# Side-chain replacements in an antibody against an acyl-CoA thioester hydrolase

The surface covered by the binder comprised neighbouring strands and two helical segments of an acyl-CoA thioester hydrolase from Alphaproteobacteria. The binder was an antibody Fv, numbered here sequentially along each chain. All structures and changes in binding were computed, and none was measured.

Target sequence: MAGIVYYANYLKFIERARSEWVRSLGVDQRQLKDEAGVVFAVRRIEADYLAPARFEDELTVTTALHAVTPARLVLDQTVSRADAALFQARVTLVAMDGRGAPVRLPAALRAAL

Starting design: VH: EVQLVQSGAEVKKPGSSVKVSCKASGGIFSFLAISWVRQAPGQGLEWMGGISLLYDTTNYAQKFQGRVTITADESTSTAYMELSSLRSEDTAVYYCARGHALNPFRLRSWGQGTLVTVSS VL: NFMLTQPHSVSESPGKTVTISCTRSSGDGKEYLIYWYQQRPGSAPTTVIYRNDERPSGVPDRFSGSIDSSSNSASLTISGLKTEDEADYYCQSHDSFKVLIVFGGGTKLTVL

Backbone model:
Amino acid sequence: MAGIVYYANYLKFIERARSEWVRSLGVDQRQLKDEAGVVFAVRRIEADYLAPARFEDELTVTTALHAVTPARLVLDQTVSRADAALFQARVTLVAMDGRGAPVRLPAALRAAL
Amino acid sequence: EVQLVQSGAEVKKPGSSVKVSCKASGGIFSFLAISWVRQAPGQGLEWMGGISLLYDTTNYAQKFQGRVTITADESTSTAYMELSSLRSEDTAVYYCARGHALNPFRLRSWGQGTLVTVSS
Amino acid sequence: NFMLTQPHSVSESPGKTVTISCTRSSGDGKEYLIYWYQQRPGSAPTTVIYRNDERPSGVPDRFSGSIDSSSNSASLTISGLKTEDEADYYCQSHDSFKVLIVFGGGTKLTVL
């Protein structure tokens, strides 16, 4: 058995990390909650598979701001083993309302970044 | 507003180590990213490394890899930078600066600086 | 890694406009972020521009930033120069994947 992490599992790892990243804004963004429960959707992922990971590896996922505009939030995410990058993705997020319609990024979010 | 207060000036001998502290107040410490930046006399700003409390990760500039250790203590809201094997060229003012873990690159607040003098 | 290059010094008369350039040595990204810091003698740096062209609260609107992604360059423009603008100015950018910060070499602004 190869013991290699399947390609799709990296996408699950970075999605979970983005959920934590967004959730952390809740302490800083009580005002954003008043904006009708805005949710984020992935518009684009650009990814590089740099090296294989093994099933037993201790992995770290980091998320950092690459760019922000009134309509888009672009995040750079890296999956690493110790200090070696295994997988990198540039993820473009858009905000949507409860009906799924695109909306502008909350102003308080943009100010915090 | 997050405020950063650093430990006082130090005089060190070559070959020793120095540990500078940076106490944060007025924010949620676990959502901060703390960078360390030094400035030798008459020189520019030089990033040494940083720590993200949210990810419990550290990153170092290649020049300082192996000599610098950056840590934090959540119970005291204090970050530390330790530089080992000091040389005379490490004489500098050492600043801490903070960003938010969501954008650690925007250095929004700076400490007052700590002068470290390395002389025999 | 990349480098940020600034002129060593610039000078201009009060009331005039000065522009300080910042050029990144490698241009991998279409959308990179530039920050500008002012440092007066004996003081810690303070932010005058963040995310290319945004001003923090309290920074006069005569400070402005711009970016030209086609040439991997950014500019800090200070109009209506005042003697209190005499300071060192640093640009800063980063590598989002490696979580690394890079400063330019700094520009000494003299207001004559």

## Round 1

The replacement was heavy-chain H100N, in CDR-H3, where histidine had hydrogen-bonded to target Asp28. With it introduced, predicted affinity rose, and the variant became the working design. Asn100 bonded to the backbone of target Ala112, and the backbone of heavy-chain Ala101 to target Trp21. The smaller amide may have let the loop settle between the helices.

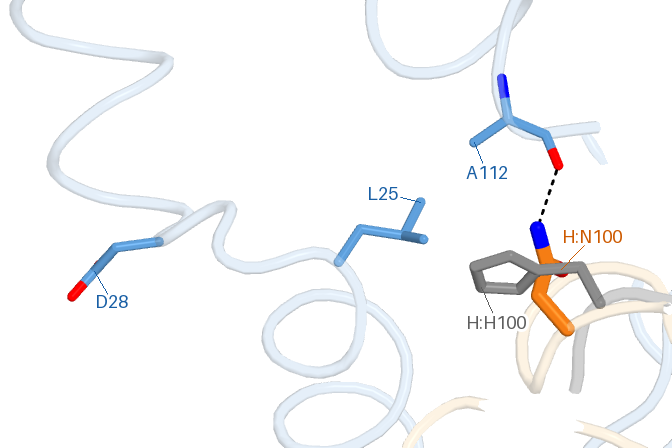
Heavy-chain H100N, with the old side chain gray, the new one orange, and target Leu25, Asp28 and Ala112 blue. Dashes in these pictures mark polar contacts in a single prediction; the text follows the consensus of the predictions, so the two can differ.

## Round 2

Heavy-chain T57Q altered a CDR-H2 threonine resting against target Thr62. Afterwards, predicted affinity was about level with the working design, which was retained. Glutamine kept the same contact, so its extra length apparently added little.

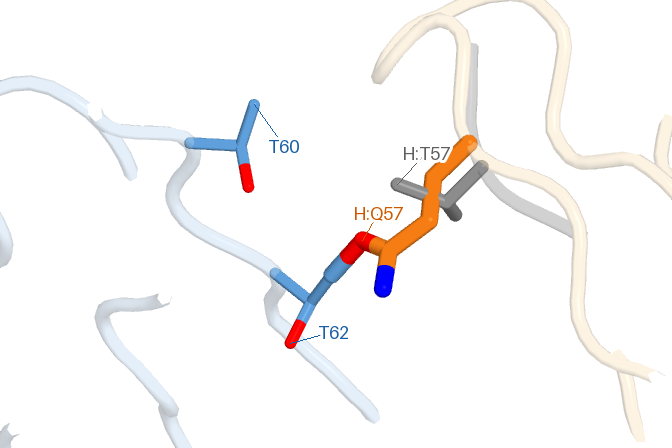
Heavy-chain T57Q with target Thr60 and Thr62.

## Round 3

Heavy-chain N100D changed the asparagine bonded to target Ala112. This was likely a poorer binder by prediction, and Asn100 stayed. Aspartate only grazed Ala112, and contacts with target Trp21 and Ser24 disappeared. Unlike an amide, a carboxylate cannot donate a hydrogen bond to a backbone carbonyl, which may explain the difference.

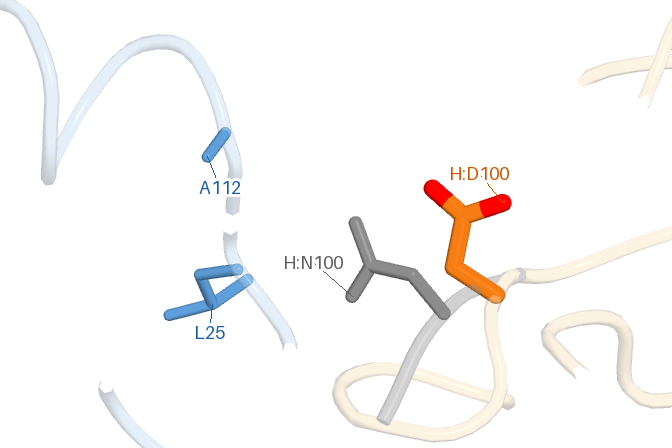
Heavy-chain N100D with target Leu25 and Ala112.

## Round 4

Heavy-chain A101P replaced the alanine whose backbone bonded to target Trp21. As modelled, it appeared to impair binding and was dropped. Proline merely brushed target Trp21 and Thr63. Its ring removes the backbone amide hydrogen and restricts the loop, either of which could have cost the bond.

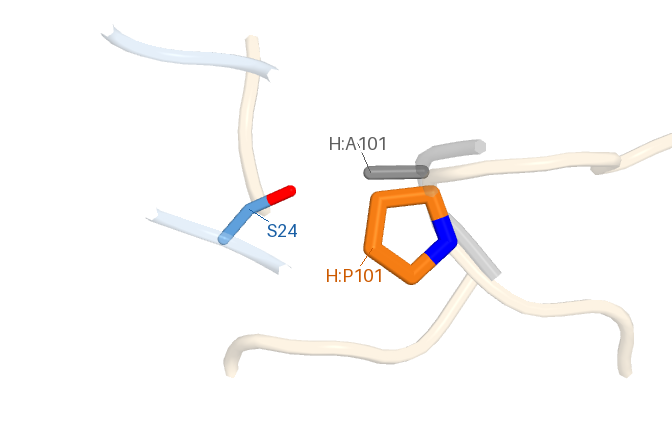
Heavy-chain A101P with target Ser24.

## Round 5

Heavy-chain N103I + F105V modified CDR-H3. Asn103 had touched target Leu65 and bonded to the Leu113 backbone, while Phe105 had covered target Ala64. Predicted affinity fell sharply, and the pair was discarded. No reliable bound arrangement emerged, so contacts could not explain the loss.

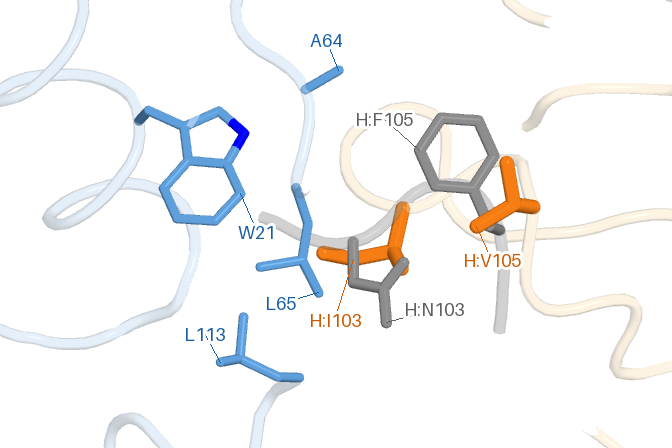
Heavy-chain N103I + F105V with target Trp21, Ala64, Leu65 and Leu113.

## Round 6

Heavy-chain F31N + light-chain G29D changed the first CDR of each chain. Phe31 had leaned on target Ser24, whereas Gly29 had no lasting contact. The predicted outcome was a gain of affinity, and both were carried forward.

Asn31 scarcely reached Ser24, but Asp29 lay against target His66 and formed a salt bridge with target Arg90. Light-chain Glu31 also gained a backbone hydrogen bond to His66 and a salt bridge with target Arg72. Charge pairing plausibly helped, although neither replacement was tested alone.

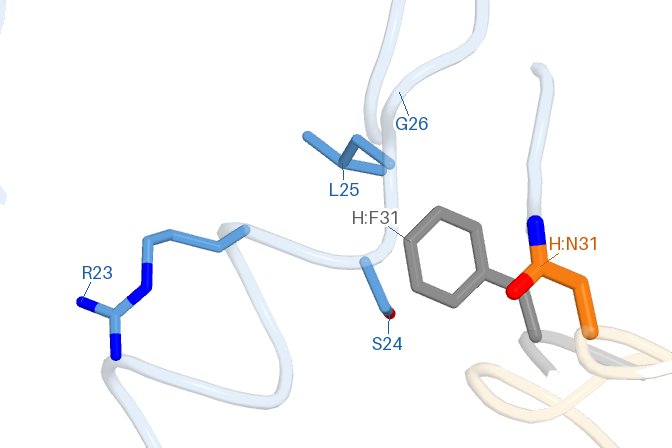
Heavy-chain F31N with target Arg23, Ser24, Leu25 and Gly26.

## Round 7

Light-chain V99L lengthened a CDR-L3 residue that had no persistent target contact. With leucine introduced, predicted affinity rose, and it joined the working design. Leu99 reached target Thr62, while heavy-chain Leu54 met target Ser24 and light-chain Arg51 regained packing against target Leu113. The extra carbon probably closed a gap that valine could not span.

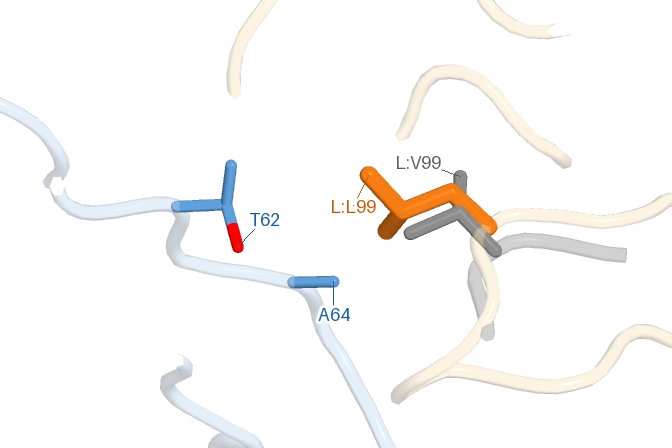
Light-chain V99L with target Thr62 and Ala64.

## Round 8

Heavy-chain R108V + light-chain E31Y removed two charges. Arg108 had bonded to the backbone of target Ala111 and Ala112, and Glu31 had engaged target His66 and Arg72. The binder then showed a predicted loss of affinity, and neither replacement was kept.

Val108 lost steady contact. Tyr31 retained the backbone bond to His66 and touched target Ala67, Thr69 and Val74, but offered Arg72 a hydrogen bond instead of a salt bridge. Added packing apparently did not repay the lost polar interactions.

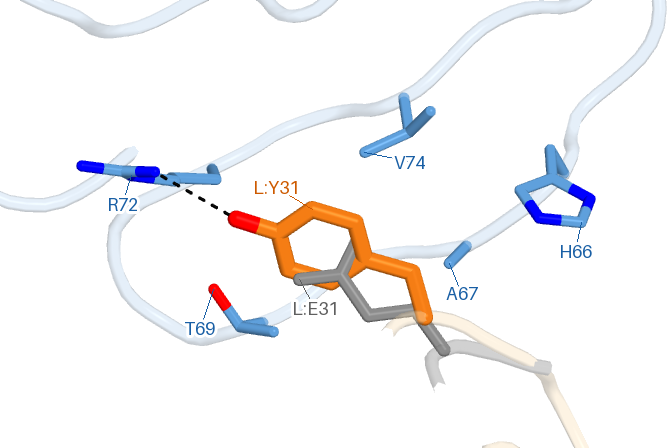
Light-chain E31Y with target His66, Ala67, Thr69, Arg72 and Val74.

## Round 9

Next came heavy-chain R106Y + light-chain H94I. Arg106 had skimmed target Ala111 and Leu113, and His94 had bonded to the backbone of target Leu65. The prediction was a far poorer binder, which was set aside. Tyr106 only grazed Leu113, and Ile94 only grazed Leu65. Isoleucine's inability to form a side-chain hydrogen bond offered one explanation, though the tyrosine may have contributed.

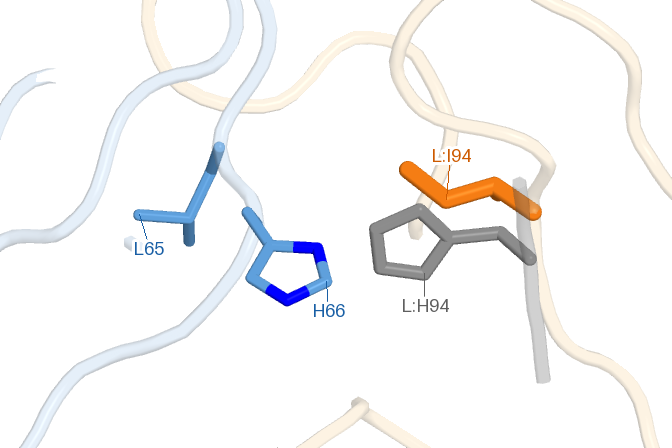
Light-chain H94I with target Leu65 and His66.

## Round 10

Heavy-chain F105L + light-chain S96T replaced the ring over target Ala64 and a CDR-L3 serine hydrogen-bonded to target His66 and Asp76. The modelled pair appeared to weaken binding and was rejected.

Leu105 hardly reached Ala64. Thr96 touched it and kept the Asp76 bond but lost His66, and light-chain His94 released target Leu65. Despite new heavy-chain packing elsewhere, the missing ring, the disturbed hydrogen bonds or both probably mattered more.

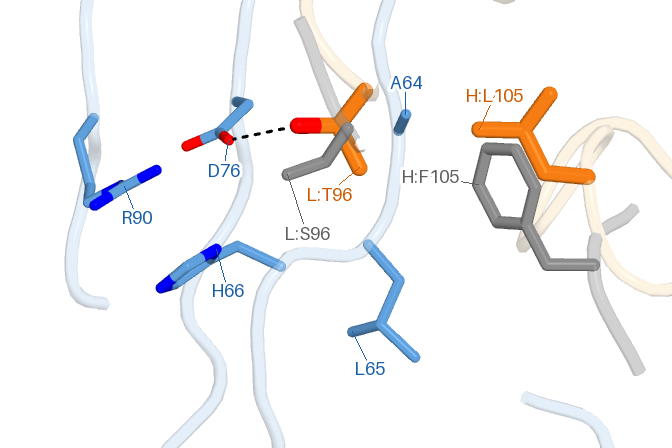
Light-chain S96T + heavy-chain F105L with target Ala64, Leu65, His66, Asp76 and Arg90.

## Round 11

Light-chain S96Y modified the same serine bridging target His66 and Asp76. Predicted affinity fell steeply, so serine remained. Tyrosine lay against Asp76 without either hydrogen bond, and light-chain Phe97 lost target Arg90. The ring was probably too bulky for this site.

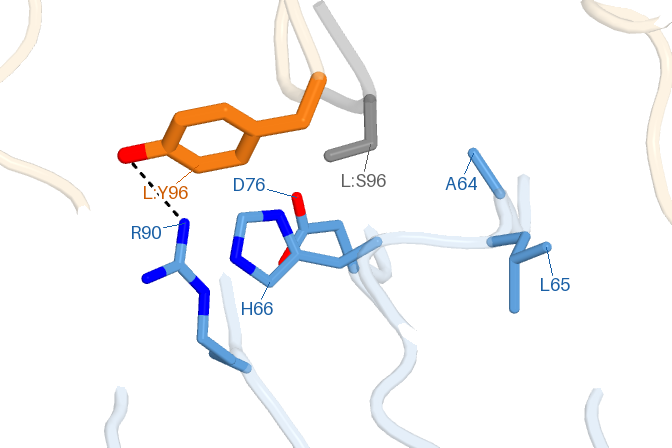
Light-chain S96Y with target Ala64, Leu65, His66, Asp76 and Arg90.

## Round 12

Heavy-chain I28T + L107P altered CDR-H1 and CDR-H3 residues without stable target contacts. The predicted outcome was essentially unchanged affinity, and the working design stood. Neither new residue engaged the target, which may explain the tolerance, although light-chain Arg51 lost its packing against target Leu113.

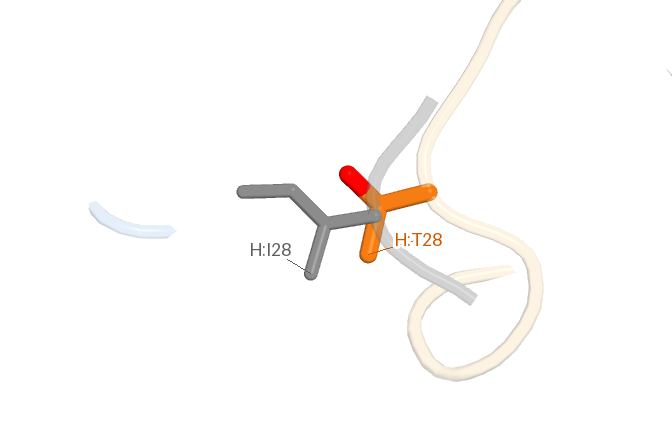
Heavy-chain I28T, with no target residue near enough to be drawn.

## Round 13

Heavy-chain N103I alone replaced the asparagine contacting target Leu65 and Leu113. With it introduced, predicted affinity held steady, and it was not adopted. Isoleucine packed against target Trp21, Leu25 and Leu65, perhaps offsetting the hydrogen bonds lost at heavy-chain positions 100 and 103. This implicated F105V, alone or in combination, in round 5, although the working design had since changed.

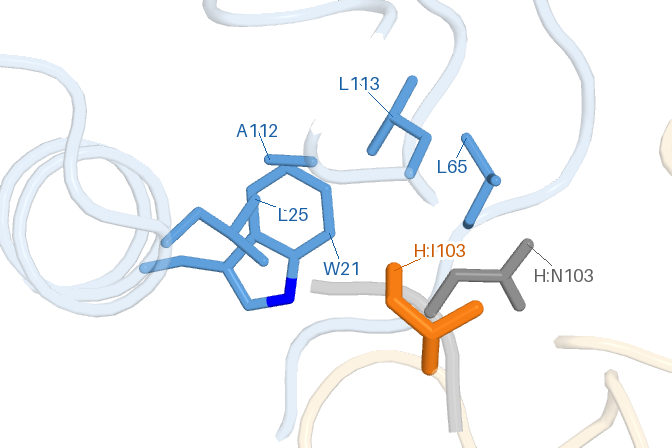
Heavy-chain N103I with target Trp21, Leu25, Leu65, Ala112 and Leu113.

## Round 14

Heavy-chain Y55P + L102Y changed a tyrosine grazing target Trp21 and a leucine seated against target Trp21, Leu25 and Leu113. The binder showed predicted parity with the working design, which was kept. Pro55 made no steady contact. Tyr102 retained Trp21 and Leu25 but traded Leu113 for packing and a backbone hydrogen bond at target Ser24, suggesting that this patch had room for a ring.

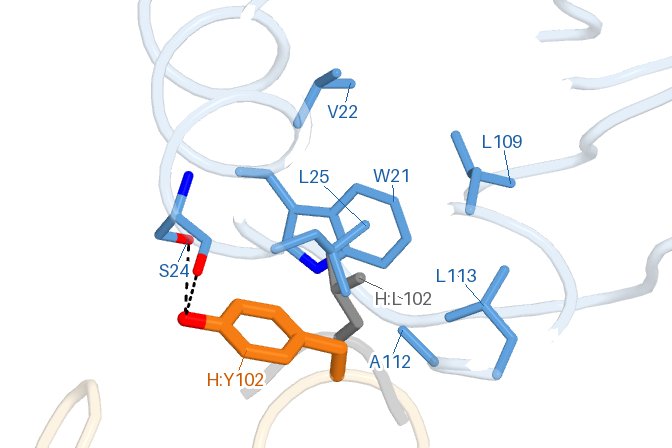
Heavy-chain L102Y with target residues including Trp21, Ser24, Leu25 and Leu113.

## Round 15

Heavy-chain N103T again removed the amide bonded to target Leu113. Predicted binding was likely on par with the working design, and Asn103 stayed. Threonine still touched Leu113, while heavy-chain Asn100 lost its bond to target Ala112. Neither hydrogen bond therefore seemed indispensable in this setting.

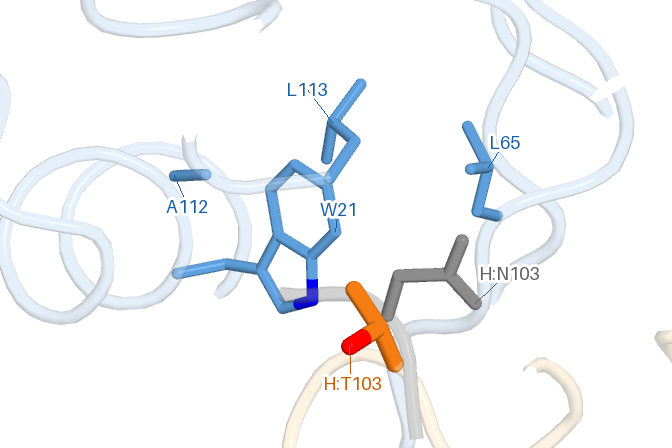
Heavy-chain N103T with target Trp21, Leu65, Ala112 and Leu113.

## Round 16

Light-chain S96W placed tryptophan where serine had bonded to target His66 and Asp76. As modelled, it appeared to impair binding severely and was discarded. The binder could not be positioned with confidence, so crowding by the indole remained an inference.

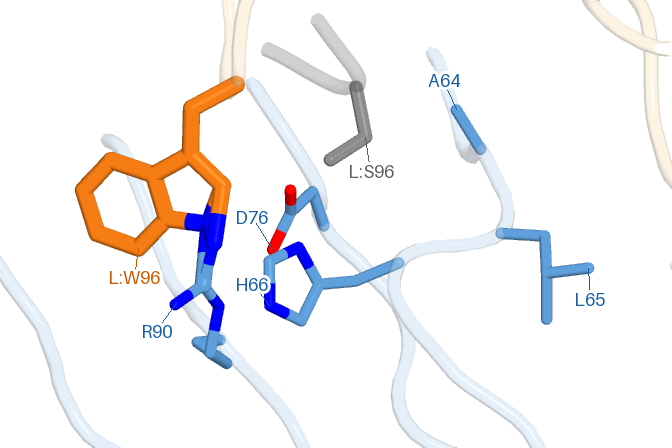
Light-chain S96W with target Ala64, Leu65, His66, Asp76 and Arg90.

## Round 17

Light-chain R51W + S96Y modified that serine and a CDR-L2 arginine. Arg51 had touched target Val68 and Leu113 and bonded to the backbone of target Arg110 and Leu113, despite lying near the like charge of Arg110. Predicted affinity fell greatly, and the pair was rejected.

Trp51 packed against all three residues without hydrogen bonds. Tyr96 bonded to the backbone of target Thr62 instead of to His66 and Asp76, and light-chain Phe97 again lost target Arg90. S96Y alone had caused a large predicted loss, leaving the effect of R51W unresolved.

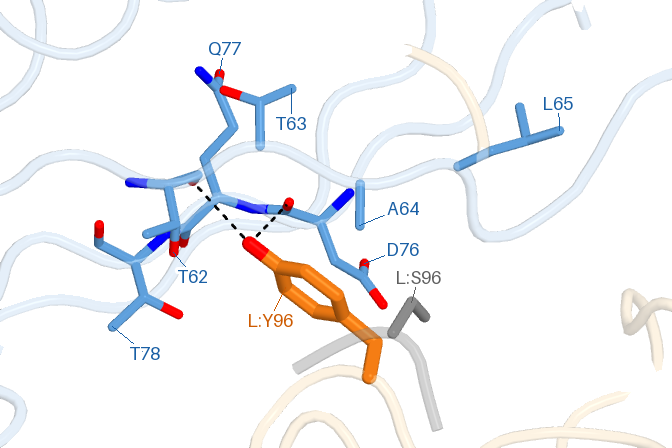
Light-chain S96Y with target residues including Thr62, Ala64, Asp76 and Gln77.

## The resulting design and the target's preferences

The best design in the series came from round 7 and carried heavy-chain F31N + H100N and light-chain G29D + V99L. It was predicted to bind far better than the start, with moderate confidence in the modelled interface.

Final design: VH: EVQLVQSGAEVKKPGSSVKVSCKASGGIFSNLAISWVRQAPGQGLEWMGGISLLYDTTNYAQKFQGRVTITADESTSTAYMELSSLRSEDTAVYYCARGNALNPFRLRSWGQGTLVTVSS VL: NFMLTQPHSVSESPGKTVTISCTRSSGDDKEYLIYWYQQRPGSAPTTVIYRNDERPSGVPDRFSGSIDSSSNSASLTISGLKTEDEADYYCQSHDSFKLLIVFGGGTKLTVL

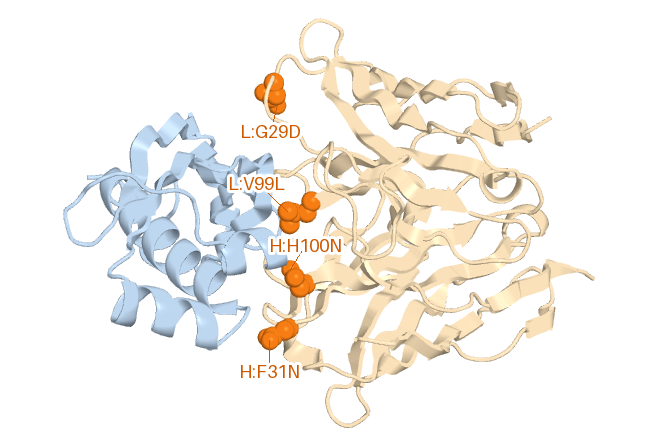
The final complex, with the target pale blue, the binder pale orange and side chains differing from the start as orange spheres.

Along the target's strands, the predictions most clearly favored a small, polar serine at light-chain position 96, facing target His66 and Asp76. Nearby, they preferred the reach of light-chain Leu99, with Phe97 supplying aromatic packing. Evidence from paired replacements also supported light-chain His94 and acidic light-chain residues 29 and 31, opposite target Arg90 and Arg72.

In the heavy chain, the predictions favored a neutral amide at position 100 beside the helices and, less certainly, Phe105 over target Ala64 and Arg108 against the target backbone. Position 102 accepted leucine or, in a paired replacement, tyrosine, while position 103 tolerated asparagine, isoleucine and threonine. The predictions argued against aspartate at heavy-chain 100, proline at heavy-chain 101 and, most strongly, aromatic bulk at light-chain 96.